Interviewer: The starting design is a 115-residue nanobody against a DUSAM domain-containing protein from Cystobacterineae.

Target sequence: MADELEWEPVRALARRVREGERLTLTAEVREMLERTAPEVGIGKADAAAALATAEKAEALLLECARRIKEGSDRIVDALYRAKRHRKAGDFDSARQEMREVLAIEVVPLYREIAEGQLEDMAEEP

Starting nanobody: QLQLVESGGGLVQAGGSMRLSCAASRNIEFFLVGWHRQAPGKQRELVAKIVVTVISYADSVKGRFTISRDNTKNTVYLQMNSLKVEDTAVYYCAAANLGSFKRYWGQGTQVTVSS

This is the structural model for those sequences.
């Protein structure tokens, strides 16, 4: 079964918490965080420890949302810059954009995109 | 605002092939695009997805279905080979940009596989 990323609810809930709503650690929220944590590069043990209290679960939620927001901004911006470099024939700079993402990115999806782009450009001048 | 229109569905004999198209109203090059299906009496399930160059498939269709895209036409395809009666379903295209992950859905196209 292909995994479906359901990050919109995570980001929406995080926004509500940032705006002052207290996190209620329901079974649904617990399941969402358990699923999302590894998807954003947080280990199972760390996620389980965070789910021990509502306060730690809230921090886990906010960290998941932060990684998604920052990671998506990073890869999208890098993809556009790399595209401009490729159109100008500057494949070295295009590859460098992807390497700079990989130097700091922890979210597997965003890393996979950058790695795939490097593989696609490996045979360019 | 993103609009998605599926096409290419219809009736096909078991063992046959069919290609579905998902035409987007604007550029979706950096979107997560997925094909889902819902058979009668079953829950909607993800069948295939593509994000830039990252592709994945449900186990039930791996080796038989291929997702691809043509960015010049803002279109994503699902090539379905070796079709089985069990593949009968309404097929939906869904897309989400990498930022918000808000998902947009098409209205669906019926695929019917006869024995």
């Amino acid at each position: 079964m292909a995994d479906e990323l359901e990050w919109e609810p995570v980001r929406a809930l995080a926004r509500r918490v940032r705006e002052g709503e207290r996190l209620t650690l329901t079974a649904e929220v617990r399941e969402m965080l358990e699923r999302t944590a590894p998807e954003v590069g947080i280990g199972k043990a760390d996620a389980a420890a965070a789910l021990a209290t509502a306060e730690k679960a809230e921090a886990l939620l906010l960290e998941c949302a932060r990684r998604i927001k920052e990671g998506s901004d990073r890869i999208v911006d890098a993809l556009y810059r790399a595209k401009r470099h490729r159109k100008a024939g500057d494949f070295d700079s295009a590859r460098q954009e992807m390497r700079e993402v990989l130097a700091i990115e922890v979210v597997p999806l965003y890393r996979e995109i950058a790695e795939g782009q490097l593989e696609d450009m490996a045979e360019e001048p | 605002q993103l609009q998605l229109v599926e096409s290419g569905g219809g009736l096909v004999q078991a063992g046959g092939s069919m290609r579905l198209s998902c035409a987007a109203s604007r550029n979706i090059e950096f979107f997560l695009v997925g094909w889902h299906r819902q058979a009668p009496g079953k829950q909607r399930e993800l069948v295939a997805k593509i994000v830039v160059t990252v592709i994945s498939y449900a186990d039930s269709v791996k080796g038989r279905f291929t997702i691809s895209r043509d960015n010049t036409k803002n279109t994503v395809y699902l090539q379905m080979n070796s079709l089985k009666v069990e593949d009968t379903a309404v097929y939906y295209c869904a897309a989400a940009n990498l930022g918000s992950f808000k998902r947009y859905w098409g209205q669906g196209t019926q695929v019917t596989v006869s024995s």

How does it sit?

Designer: All structures and binding effects here come from computed models of the complex, not from measurement. Numbering runs sequentially along each chain, with no antibody scheme.

In CDR1, E29 forms a salt bridge with target K83, and F30 rests against target L79 and Y80. CDR2's V51, V52 and V54 gather around target I113, joined by L98 of CDR3. Further along CDR3, F101 lies against target L5, W7 and L109, while R103 pairs with target E4 and hydrogen-bonds to the L5 backbone.

Interviewer: With that as the parent sequence, does L98T/S100Y/R103H weaken or strengthen the association?

Designer: It is predicted to weaken it greatly. Binder T98 trades nonpolar contact with target I113 for hydrogen bonds to S72 and Y110, and binder H103 loses the salt bridge to target E4. The new tyrosine reaches target L5, W7 and L109, but apparently competes with binder F101, which loses W7.

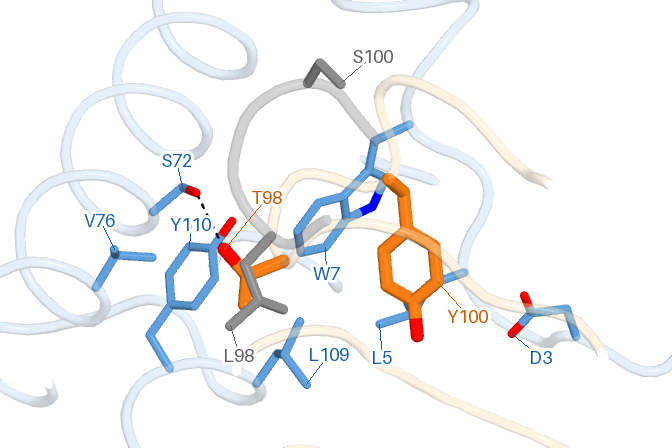
L98T and S100Y near target L5, W7, S72 and Y110, with old side chains gray, new ones orange and target residues blue. The close-ups each come from a single predicted structure, whose polar contacts are dashed; the discussion ignores those that don't recur across predictions.

Interviewer: Would you call F30S/L32F/L98P a stronger or weaker binder?

Designer: Much weaker, by prediction. The nanobody cannot be placed reliably, so its new contacts are unknown. Removing the side chains that cover target L79, Y80 and I113 is a plausible cause.

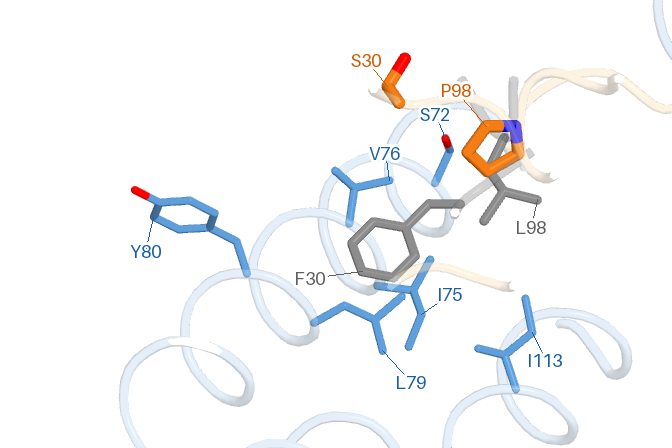
L98P and F30S near target L79, Y80 and I113.

Interviewer: What does S56K/K102E/R103T do to binding?

Designer: It weakens predicted binding. Binder K56 gains a salt bridge to target E112, but the threonine loses arginine's links to target E4 and L5. Binder E102 only grazes target E8, a fellow acid.

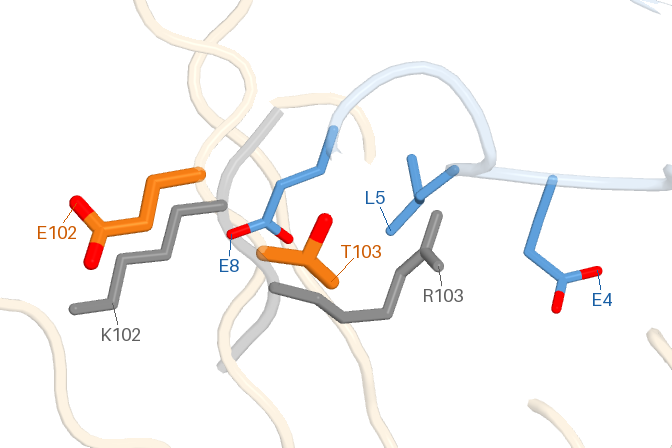
R103T and K102E near target E4, L5 and E8.

Interviewer: Could V51M/V52W/R103H give a tighter hold?

Designer: No, a far looser one is expected. No dependable arrangement emerges, so I can only suggest that the bulkier CDR2 residues crowd target I113 while histidine gives up arginine's attraction to target E4.

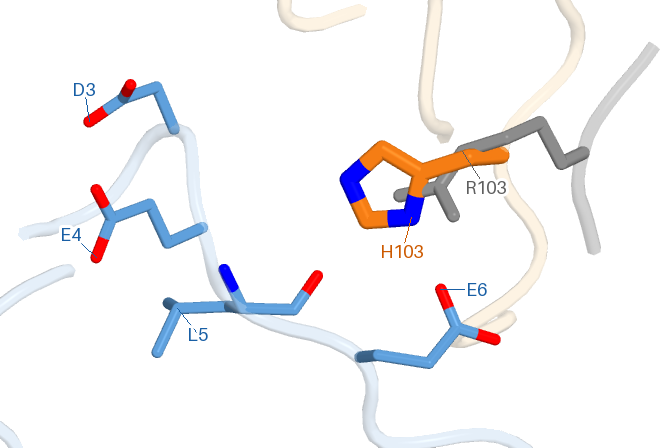
R103H near target D3, E4, L5 and E6.

Interviewer: Does A58G/S100G weaken or strengthen the association?

Designer: It weakens it in the model. Binder G100 gains a backbone hydrogen bond with target E8, but binder G58 and L46 lose target M1 and A2, respectively. The glycines may also make the loops floppier.

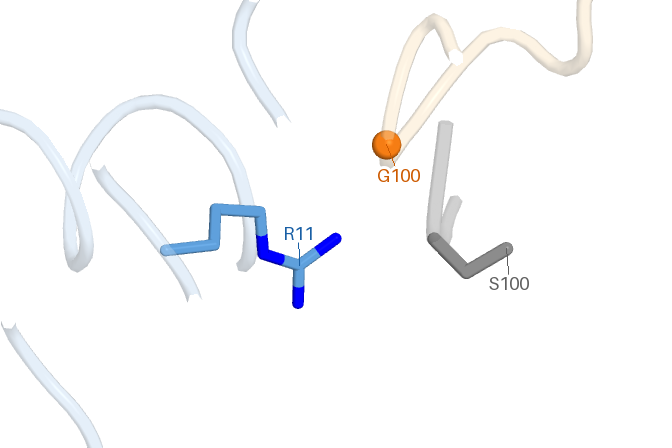
S100G beside target R11.

Interviewer: If F30W/Y57A/A58L were made, would the binder be stronger or weaker?

Designer: Neither; predicted binding is comparable. Binder W30 keeps an aromatic ring against target L79 and Y80 and adds a hydrogen bond to Y80. Fading CDR2 contacts with target M1 and E112 may offset that.

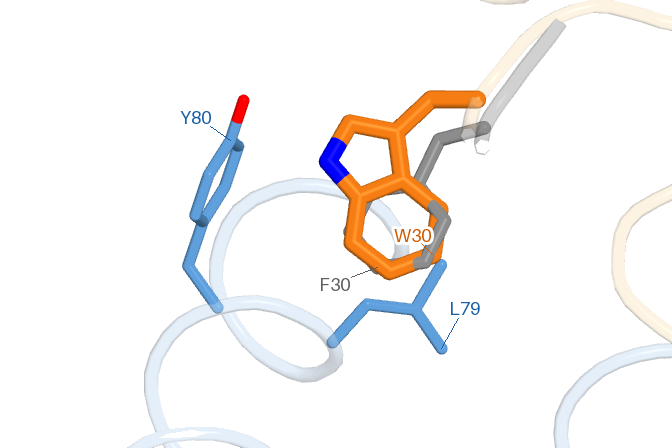
F30W beside target L79 and Y80.

Interviewer: What does E29Y/L98F/K102Y do to binding?

Designer: It sharply weakens computed binding, leaving no trustworthy placement to explain why. Tyrosine cannot keep the salt bridge to target K83, and phenylalanine may fit poorly beside target I113.

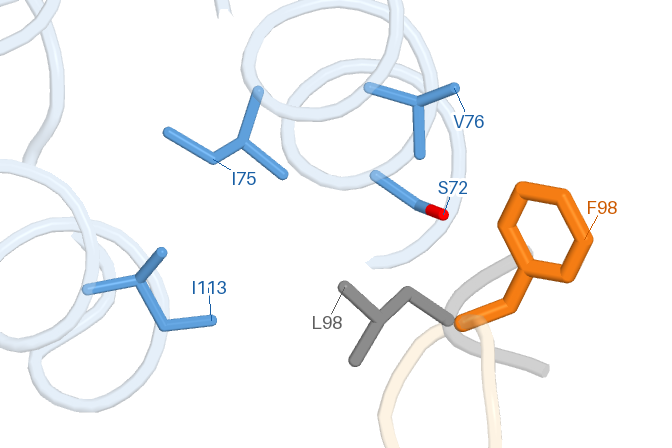
L98F near target S72, V76 and I113.

Interviewer: Could V52N/S100W tighten the hold?

Designer: Yes, the predicted hold is tighter. Binder N52 leaves target L79 but keeps I113, and its amide hydrogen-bonds to target Q117. Binder W100 lies against target R11, which serine hardly reached, and aromatic rings suit arginine's flat, charged end. Either change could be responsible, and both enter the parent sequence.

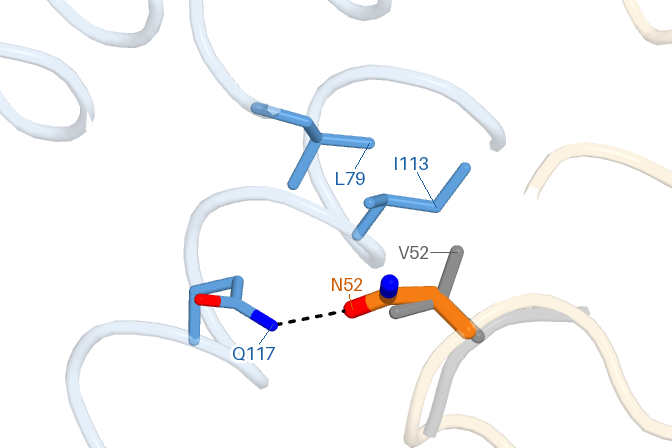
V52N near target L79, I113 and Q117.

Interviewer: Does L32I/S56K/R103T weaken or strengthen the association?

Designer: It weakens the modelled association greatly. Binder K56 pairs with target D3 and E112, but arginine's salt bridges to target E4 and E6 disappear. Binder W100 moves from target R11 to L5 and W7, and binder I32 makes little contact.

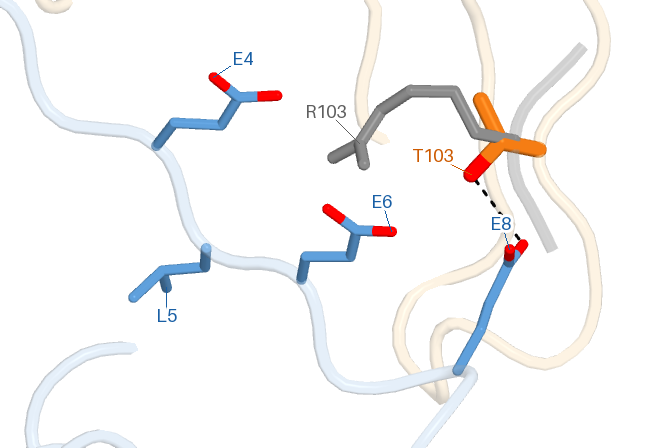
R103T near target E4, L5, E6 and E8.

Interviewer: Would L32I/A96S/F101L make a stronger or weaker binder?

Designer: Weaker, as predicted here. Binder S96 gains a hydrogen bond to target E8, but leucine gives up phenylalanine's nonpolar contacts with target L5, W7 and L109. Binder W100 again leaves target R11, perhaps to fill that vacancy.

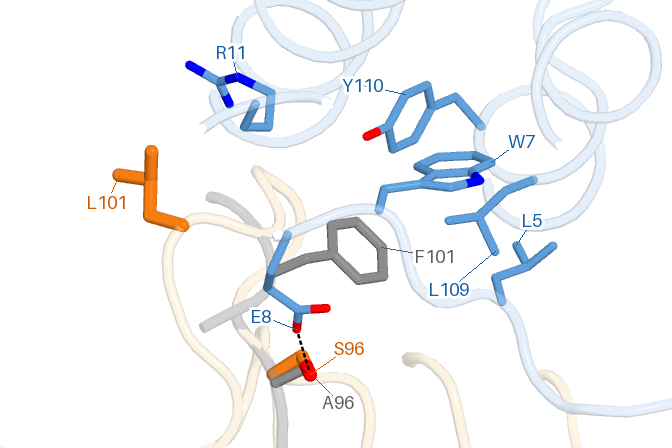
F101L and A96S near target L5, W7, E8 and L109.

Interviewer: What does F101L/K102E/R103T do to binding?

Designer: It strengthens predicted binding, and the nanobody shifts position. Binder L101 settles against target R11, while T103 of the binder hydrogen-bonds with target L5 and E8. Binder L32 now meets target E4 and L5, and framework H36 hydrogen-bonds to target D3. These gains seem to outweigh the lost salt bridges and the like charges of binder E102 and target E8.

Each change appeared earlier in a losing trial, so the combination seems to matter. All three join the parent sequence.

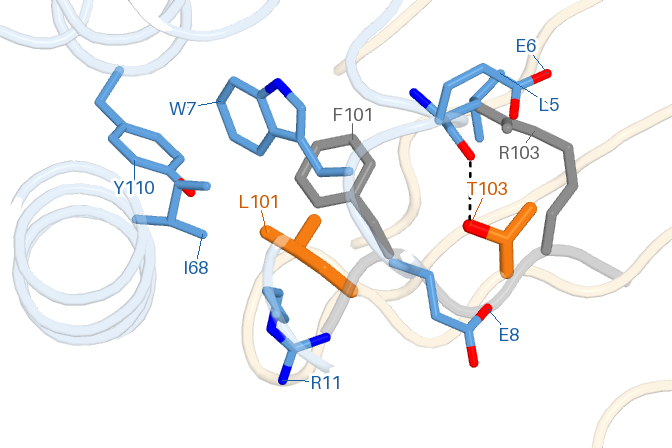
F101L and R103T near target L5, E8 and R11.

Interviewer: Could L32I/S56K/G99A give a tighter hold?

Designer: No, the computed hold is far looser. The nanobody shifts again: binder I32 loses target E4 and L5, and framework R44 loses its salt bridge to target E6. Binder A99 drops glycine's backbone hydrogen bond to target S72, and the lysine finds no lasting partner.

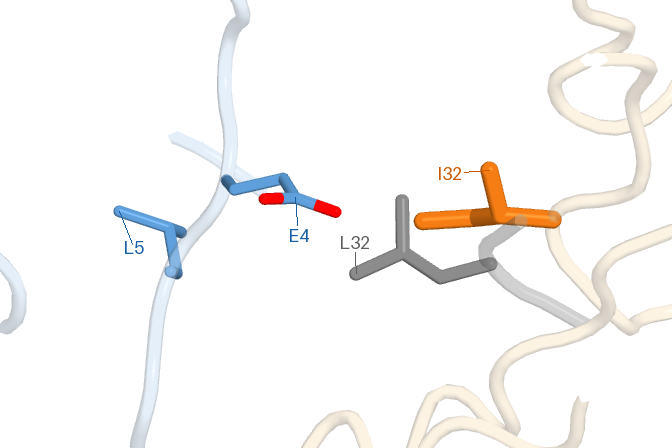
L32I beside target E4 and L5.

Interviewer: Does S56K/G99A/W100T weaken or strengthen the association?

Designer: It is predicted to strengthen it. Binder A99 sets its methyl group against target V76, binder L101 gains target S72, and binder E102 no longer sits close to target E8. That may repay the lost hydrogen bonds, since binder K56 and T100 only skim the surface.

Unlike the previous trial, this one keeps binder L32 and shrinks residue 100, and either could explain the difference. It becomes the parent sequence.

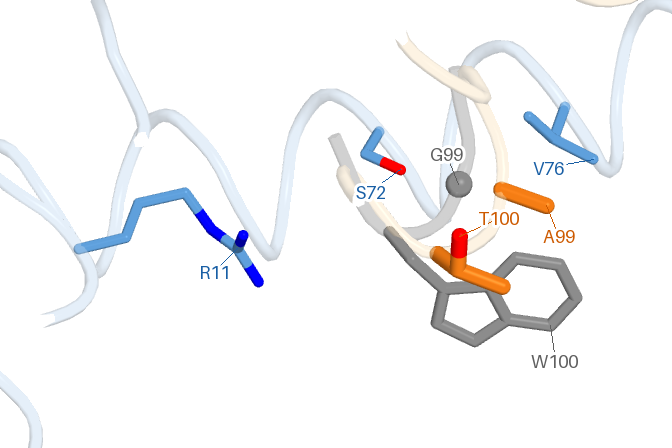
W100T and G99A near target R11, S72 and V76.

Interviewer: Would you call L32I/N52L/A99G stronger or weaker?

Designer: Neither; it is comparable in the model. Binder L52 exchanges target I113 and the Q117 hydrogen bond for nonpolar contact with L79. Binder G99 swaps target V76 for a backbone bond to S72, and binder I32 swaps target E4 for L109. The trades appear to balance, and the parent sequence stays.

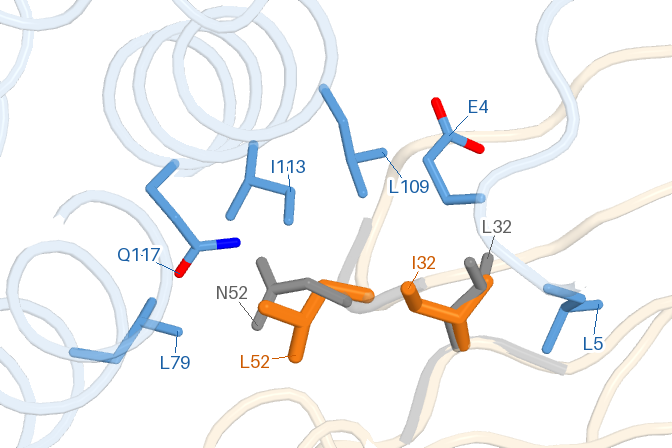
N52L and L32I near target L5, L79, L109 and Q117.

Interviewer: What does A58D/L101V do to binding?

Designer: Nothing notable; predicted binding holds steady. Binder V101 loses target I68, K69 and S72 but keeps R11 and gains W7, and new backbone hydrogen bonds from CDR3 may compensate. Binder D58 remains peripheral. Neither change is kept.

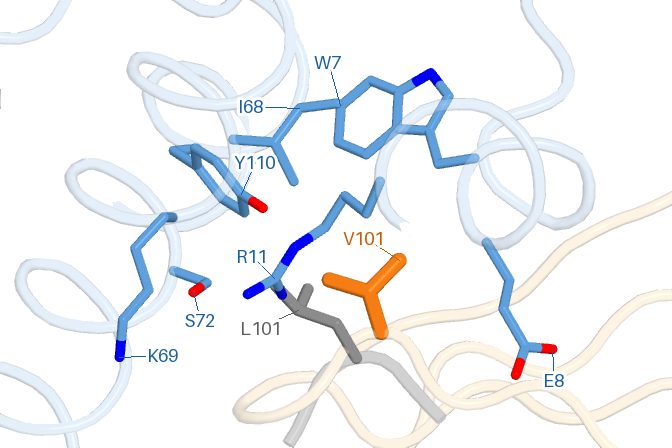
L101V near target W7, R11, I68 and S72.

Interviewer: Could V54Y/A99F/T103N tighten the hold?

Designer: No, a much looser hold is expected. Local contacts don't explain it, as the new residues hydrogen-bond to target E112, S72 and L5, respectively. The cost may lie elsewhere, with binder L32, H36 and L46 losing interactions with target D3 and E4.

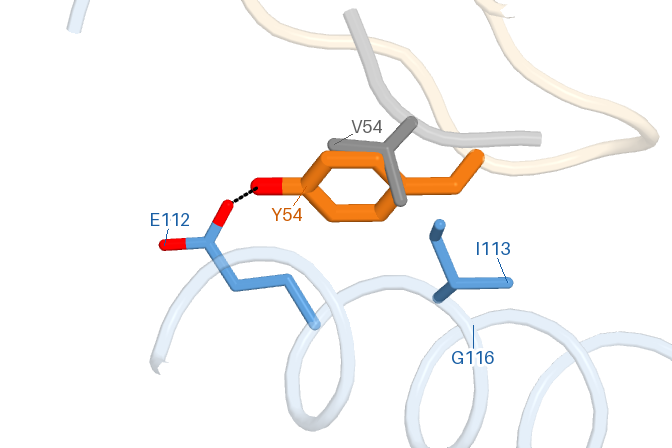
V54Y beside target E112, I113 and G116.

Interviewer: Does K56N/Y57W/L101Y weaken or strengthen the association?

Designer: It weakens the computed association substantially. Binder Y101 reaches target L5 and W7 and hydrogen-bonds to Y110, but the nanobody moves. Framework H36 loses close contact with target D3 and L5, and framework R44 loses target E6. Neither new CDR2 residue engages the target.

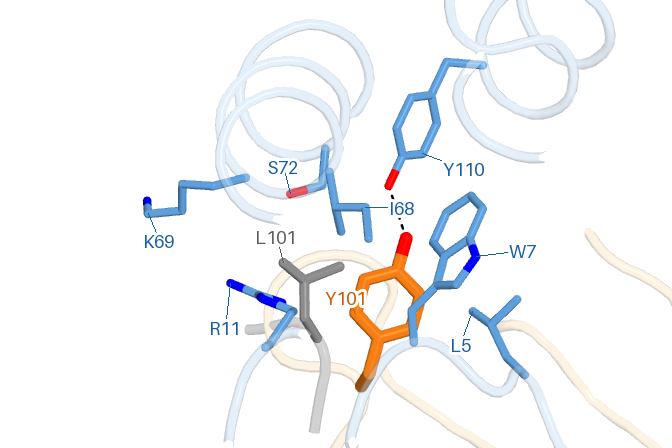
L101Y near target L5, W7, R11 and Y110.

Interviewer: If Y57M/A94I were made, would the binder be stronger or weaker?

Designer: Far weaker, by prediction, though the contacts hardly say why. Binder M57 stays marginal, and binder I94 meets target L5 as alanine did. Its bulk might disturb framework H36, which no longer nestles against target D3.

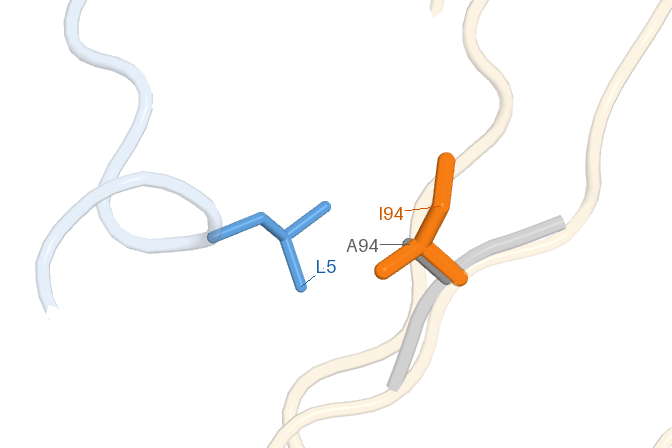
A94I beside target L5.

Interviewer: Which design comes out best overall?

Designer: The one carrying V52N/S56K/G99A/S100T/F101L/K102E/R103T. It is predicted to bind far better than the start, with a confidently modelled interface.

Final sequence: QLQLVESGGGLVQAGGSMRLSCAASRNIEFFLVGWHRQAPGKQRELVAKIVNTVIKYADSVKGRFTISRDNTKNTVYLQMNSLKVEDTAVYYCAAANLATLETYWGQGTQVTVSS

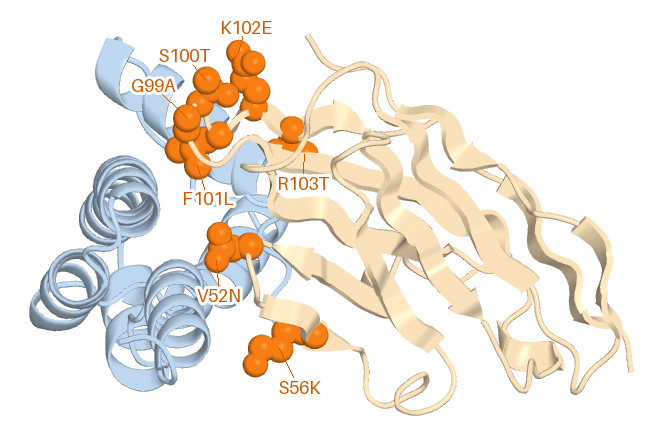
The final complex, with the target pale blue, the binder pale orange and side chains that differ from the start as orange spheres.

Interviewer: What does this target want from a binder?

Designer: On its helices, the predictions favor nonpolar cover with polar partners alongside. Binder V51, V54 and L98 surround target I113, an aromatic at binder position 30 covers target L79, and the small binder A99 meets target V76. Leucine or valine at binder position 101 suits target R11. Binder E29 supplies an acid for target K83, and binder N52 an amide for target Q117, though that bond appears replaceable.

They also favor keeping the target's acidic N-terminal stretch against binder L32, H36, L46 and A94, with positive R44 and K49 of the binder pairing with target E6 and E4. Several large predicted losses accompany disturbances there, even when new hydrogen bonds form elsewhere.

The models argue against replacing binder L98 or putting bulky residues at binder positions 51, 54, 94 and 99, although each such change came with others. They favor judging a new contact by what the rest of the interface gives up for it.